Fitting a nanobody to the helices and strand of a bacterial toxin

This site poses a mixed chemical problem. Greasy side chains lie among charged ones on its helices, and a neighbouring strand offers backbone hydrogen bonds. A binder has to cover the nonpolar surface without stranding the polar groups. The target is a toxin from Alphaproteobacteria, possibly a single domain of it, and the binder is a nanobody.

The target sequence is: MKTAVLSPLAQSDLDDIWSHSVSEWGVRRTSNYVVAIRDAIAQLADTPLIAKDCGDIKPGHRKYGVGSHVVFFKVTPDGIDIVRILHQRMDAGRHLV

The starting nanobody is: EVQLVESGGGLVQAGDSLRLSCTASGRTSDSYLYAWFRQAPGKEREFVSVIFKKTGDTDYADSVRGRFSISADSAKNTVYLQMNSLKPEDTAVYYCAVFPLFPTRITSKTPPNFHWGQGTQVTVSS

Predicted starting complex, target first:
Amino acid sequence: MKTAVLSPLAQSDLDDIWSHSVSEWGVRRTSNYVVAIRDAIAQLADTPLIAKDCGDIKPGHRKYGVGSHVVFFKVTPDGIDIVRILHQRMDAGRHLV
Amino acid sequence: EVQLVESGGGLVQAGDSLRLSCTASGRTSDSYLYAWFRQAPGKEREFVSVIFKKTGDTDYADSVRGRFSISADSAKNTVYLQMNSLKPEDTAVYYCAVFPLFPTRITSKTPPNFHWGQGTQVTVSS
């Protein structure tokens, strides 16, 4: 069984997504959006090669789009480590440090 | 595992108020959604209210908005449903439920599901 582990920064990214989205969409729609991100992360843990290599931004990293956000992660022996979950309009080079 | 225990149900007259409690034990987190659902005899279980405990954000079904209020006790693992201006159509078994929204670990083979309490009966006579 493969496991995705969310970094502290990725957890903070989810908090920010919630805060910005709940004021516009309410709890139920925002919950559905966050669940879609969680479901994508579960899929990435099992089948990480569906995500694009983004080693040109940071070595060893892959990216996968979900809604208006991009999940950045690294592959591990037991699954994946989620590094960041950034809005698609953000500069990944500045935030993947 | 989390375990949920509902309490506070009973028989009341139309127009009365009741407060339901849901106490969580075991592994809990501020990153859980806590929700109330209800099921009248012969009907499907329906959404009543939800709170994201971490932020305090809430939502309600249209049929109860303005009459019911959900809250969480930050010092206890307890969520409340204050039910005012009760109507006979509010008669149902009320279920507390939790959903782990922001887990720190996600497994590839087991999707998260609501975890349900056993329910408490609310009966509103006319």

Nothing here was measured: both structures and outcomes are computer predictions. Numbering runs sequentially along each chain, not by an antibody scheme.

At the start, the nanobody's CDR2 loop meets the toxin's D15, W18, V22, V27 and R28. CDR3 lies across the helices and pairs with the toxin's backbone at K2, A4 and L6. Every substitution is made in the nanobody and compared with the template, the best design so far.

Claim: the T107S design and the template are predicted to bind about equally. True or false?

Result: False; the variant is predicted to bind better. This CDR3 residue rests against the toxin's M1 as either threonine or serine, so the contacts do not explain why dropping a methyl group helps. T107S enters the template.

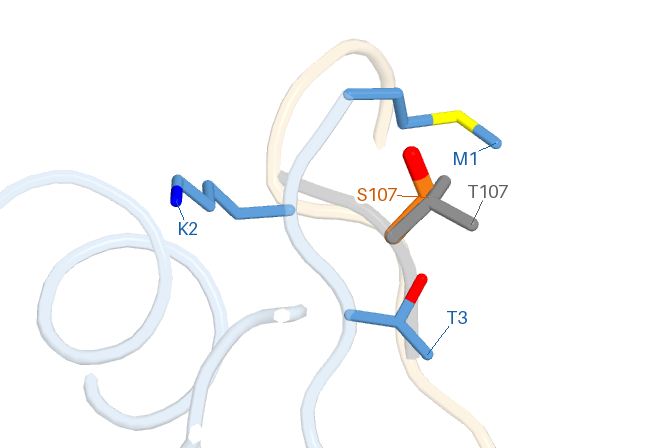
T107S beside the toxin's M1, K2 and T3, with the old side chain gray, the new one orange and target residues blue. These views use one predicted model apiece and draw its polar contacts as dashes; the description keeps to bonds found in a majority of the models.

If D57I were the only difference from the template, would predicted binding remain the same?

Result: No, it would fall sharply. In CDR2, aspartate hydrogen-bonds to the toxin's W18 and lies against V22. Isoleucine touches the toxin's S19 and V22 but has neither the charge nor the hydrogen bond, and extra nonpolar contact seems a poor replacement. D57 stays.

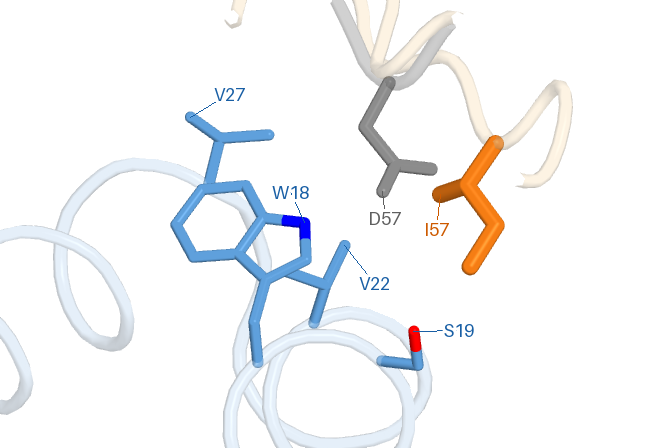
D57I with the toxin's W18, S19, V22 and V27.

How does P111R affect the nanobody's recognition of the toxin?

Result: Predicted recognition improves. This CDR3 proline only grazes the toxin's D39, and arginine finds no lasting partner. Freeing the loop from proline's ring might help, but no new contact accounts for the gain. P111R is carried forward.

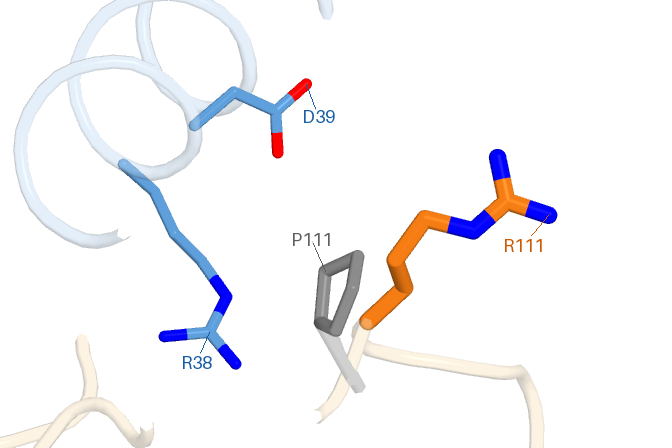
P111R near the toxin's R38 and D39.

Claim: a design with Y32S, R105V and P112G matches the template in predicted binding. True or false?

Result: False; it is expected to bind worse. Position 32, in CDR1, has no steady toxin contact either way. In CDR3, valine keeps arginine's contact with the toxin's T3 but loses V5, while glycine gives up most of proline's packing against the toxin's R38. The blame cannot be assigned to one substitution, and none is kept.

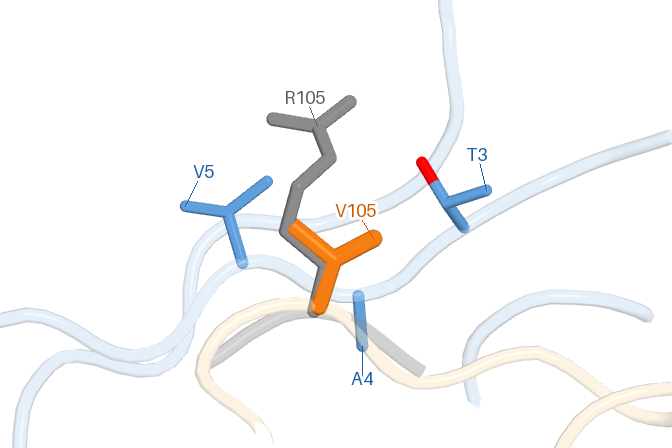
R105V beside the toxin's T3, A4 and V5.

With I106T alone, would predicted binding hold steady?

Result: No, it would decrease. This CDR3 isoleucine nestles among the toxin's L6, R38, I41 and A42. Threonine preserves the backbone hydrogen bond to the toxin's A4 but loses all that packing, probably because it is too short and polar for the patch. I106 stays.

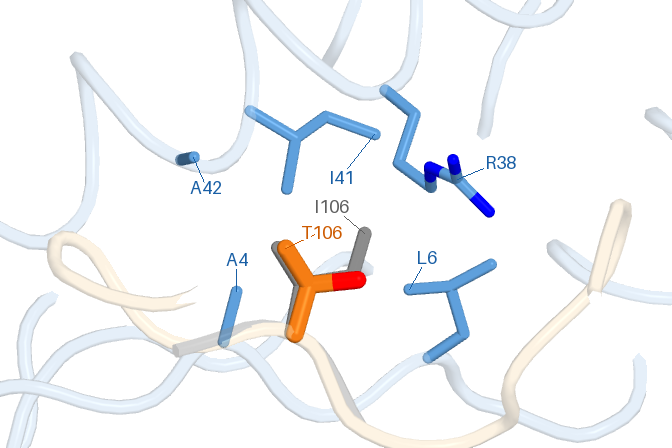
I106T with the toxin's A4, L6, R38, I41 and A42.

What does P100Q do to recognition?

Result: Predicted recognition looks essentially the same. In the template this CDR3 proline has no steady contact. The glutamine's backbone hydrogen-bonds to the toxin's R38, but proline did so in the starting design too, so the new side chain seems to add little. P100 stays.

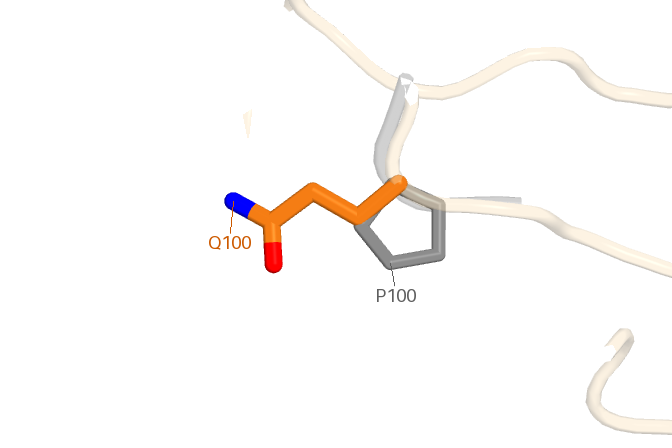
P100Q, with no target residue near enough to draw.

Claim: the F102Y design and the template are expected to bind about equally. True or false?

Result: True, about equally. This CDR3 phenylalanine sits against the toxin's L14, D15, W18 and V34. Tyrosine keeps L14 and V34 and hydrogen-bonds to D15, but loses W18. The polar gain may offset the lost packing. F102 stays.

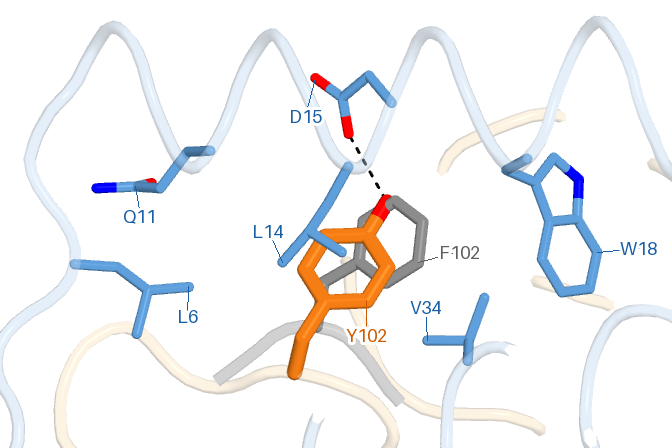
F102Y among the toxin's Q11, L14, D15, W18 and V34.

If only T55S were introduced, would predicted binding remain the same?

Result: Yes, roughly. Both threonine and serine offer a hydroxyl from CDR2 to the toxin's W18, so the methyl group appears dispensable. The template keeps T55.

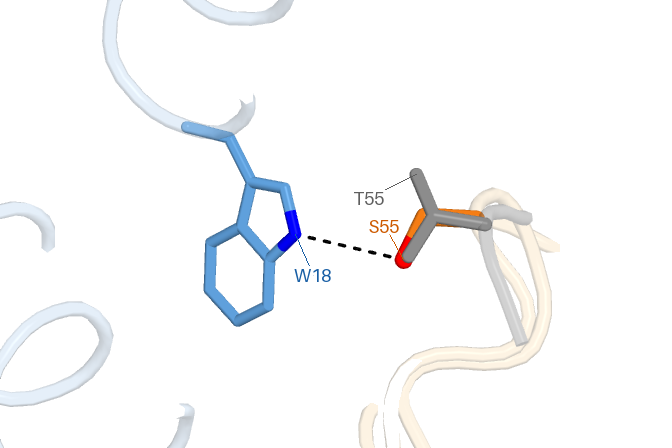
T55S beside the toxin's W18.

How does recognition respond to D57T?

Result: Predicted recognition suffers badly. Threonine still touches the toxin's V22 but loses aspartate's hydrogen bond to W18. The nanobody's T55 also lets go of W18, and its D59 loses a salt bridge to the toxin's R28. A small polar side chain is apparently not enough, and D57 stays.

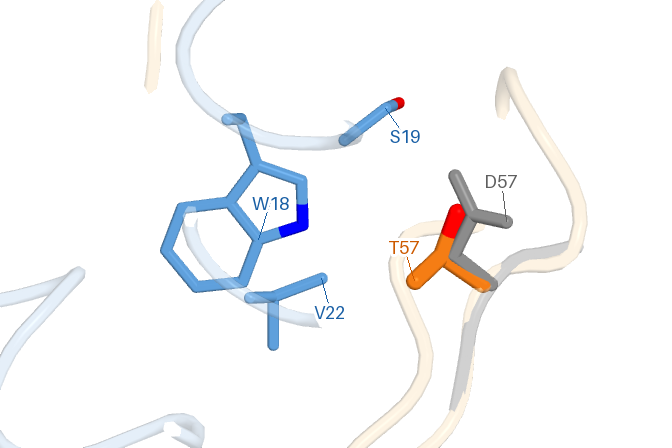
D57T with the toxin's W18, S19 and V22, the old binder laid onto the new pose.

Claim: combining F102N, I106Y and P112R leaves predicted binding unchanged. True or false?

Result: False; the design is predicted to bind far worse. N102 hydrogen-bonds to the toxin's D15 and the backbone of Q11, but abandons W18 and V34. Y106 keeps the backbone bond to the toxin's A4 yet packs only against I41, and R112 loses proline's contact with the toxin's R38. The combined loss of packing is a plausible cause, with individual shares unknown. All three are dropped.

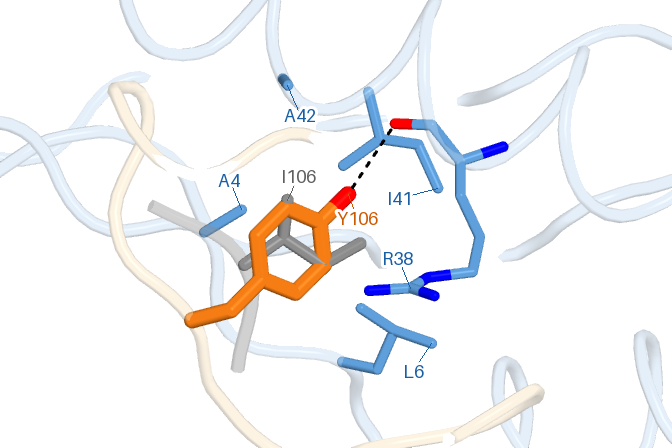
I106Y with the toxin's A4, L6, R38, I41 and A42.

Would predicted binding stay level with D57N as the sole change?

Result: No, it would drop steeply. Asparagine retains both the hydrogen bond to the toxin's W18 and the contact with V22, so these cannot explain the loss. Isoleucine, threonine and asparagine all remove a negative charge, which suggests that the carboxylate itself matters. D57 stays.

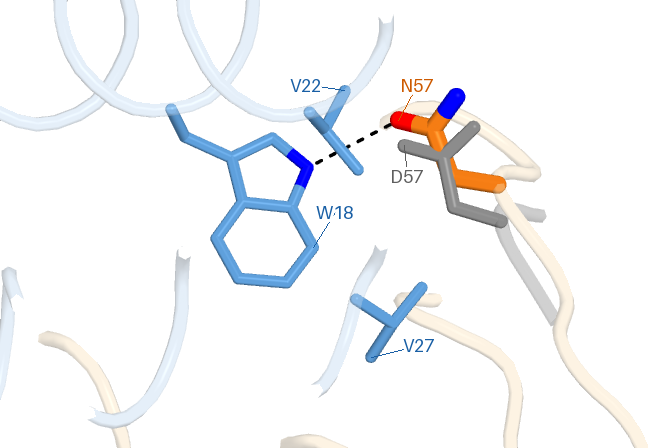
D57N with the toxin's W18, V22 and V27.

What is the effect of V50A on recognition?

Result: The predicted effect is negligible. Alanine no longer reaches the toxin's V27 as this CDR2 valine does, so that contact seems to contribute little. The template keeps V50.

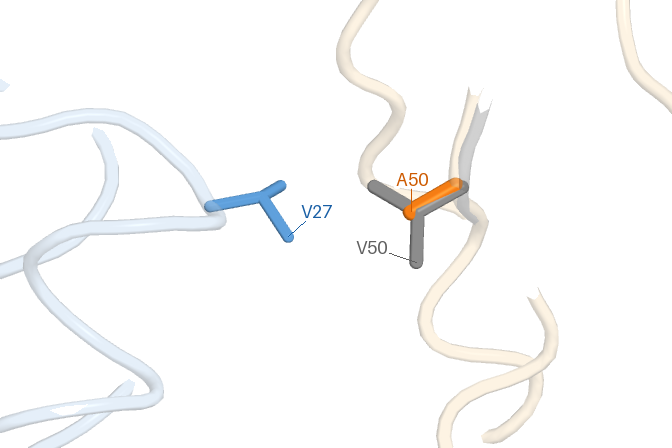
V50A near the toxin's V27.

Claim: a design with Y32S, R105V and T110D is predicted to bind about as well as the template. True or false?

Result: False; it is predicted to bind better. As before, S32 has no steady contact and V105 touches the toxin's T3 without V5. In CDR3, T110 had no lasting partner, whereas aspartate forms a salt bridge with the toxin's R38, despite the like charge of the toxin's D39 nearby. The bridge is an appealing explanation, but T110D is never tested alone, and this design also keeps P112, unlike the earlier one with Y32S and R105V. All three substitutions enter the template.

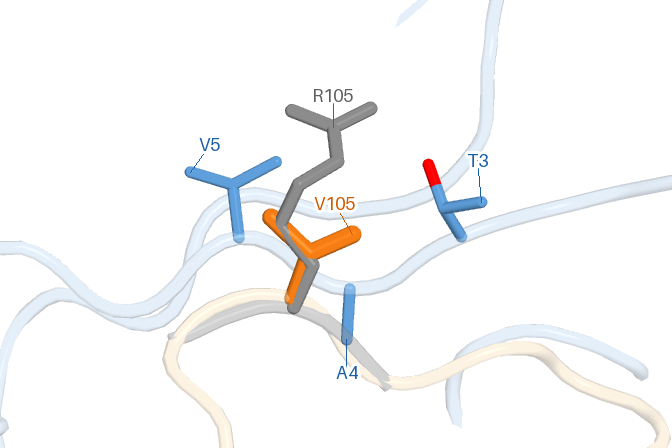
R105V with the toxin's T3, A4 and V5.

If V105F were added to this template, would predicted binding remain the same?

Result: No, it would weaken. Phenylalanine reaches the toxin's V5 as well as T3, but the nanobody's T104 and P112 lose their packing against the toxin's Q11 and R38, respectively. The ring may shift the surrounding loop. V105 stays.

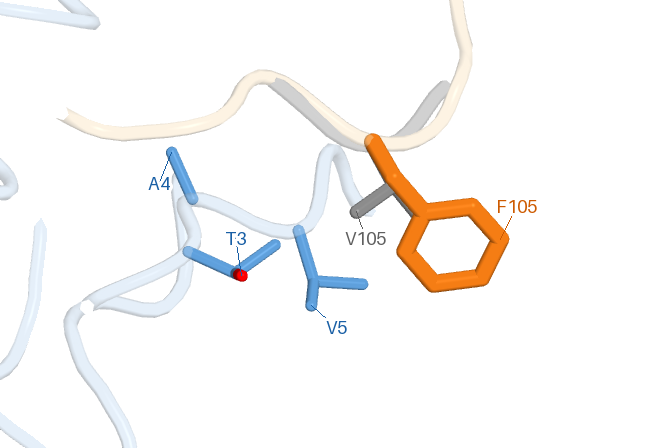
V105F beside the toxin's T3, A4 and V5.

How does D59H bear on recognition?

Result: Predicted recognition suffers greatly. This CDR2 aspartate forms a salt bridge with the toxin's R28, whereas histidine lies against the toxin's V22. The nanobody's D57 also loses both its contacts, suggesting that the bridge helps position the loop. D59 stays.

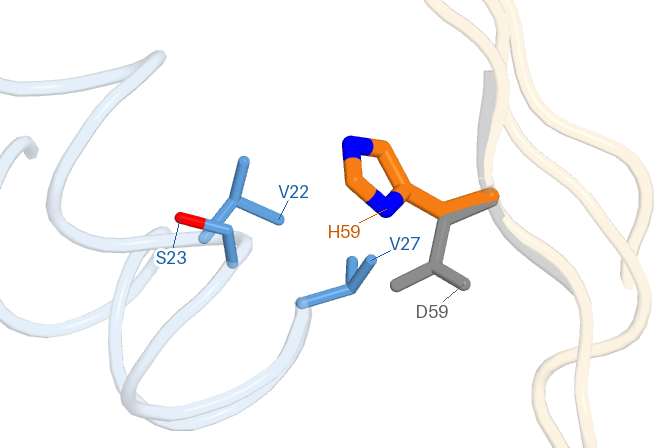
D59H with the toxin's V22, S23 and V27, the old binder laid onto the new pose.

Claim: the V105A design equals the template in predicted binding. True or false?

Result: False; it is expected to bind worse. Valine packs against the toxin's T3, while alanine only brushes T3, A4 and V5. Since phenylalanine also fares worse, valine's size and strand-favoring branched shape may suit this position. V105 stays.

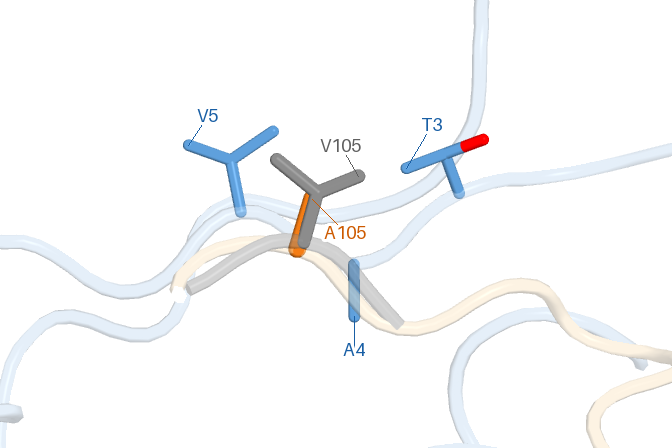
V105A beside the toxin's T3, A4 and V5.

The best design carries Y32S, R105V, T107S, T110D and P111R. It is predicted to bind far better than the start, with a confidently modelled interface.

Its sequence is: EVQLVESGGGLVQAGDSLRLSCTASGRTSDSSLYAWFRQAPGKEREFVSVIFKKTGDTDYADSVRGRFSISADSAKNTVYLQMNSLKPEDTAVYYCAVFPLFPTVISSKDRPNFHWGQGTQVTVSS

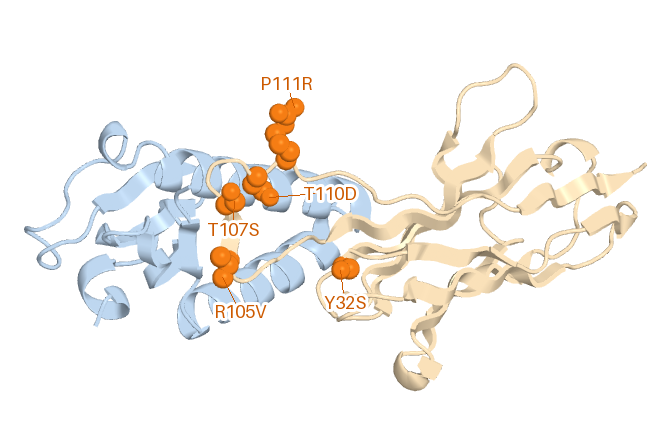
The final complex, with the target pale blue, the binder pale orange and side chains that differ from the start as orange spheres.

The predictions favor a CDR3 that pairs with the toxin's K2, A4 and L6 backbone, with valine at 105, isoleucine at 106 against the toxin's L6, I41 and A42, and an aromatic ring at 102 against its L14 and V34. They also favor S107 and R111, for unclear reasons, and the combination that places D110 beside the toxin's R38. In CDR2 they favor two aspartates, D57 at the toxin's W18 and D59 at its R28. Nanobody positions 50, 55 and 100 tolerate the substitutions tried. The predictions argue against replacing either CDR2 aspartate, even D57 with asparagine, against a small polar residue at 106, and against alanine or phenylalanine at 105.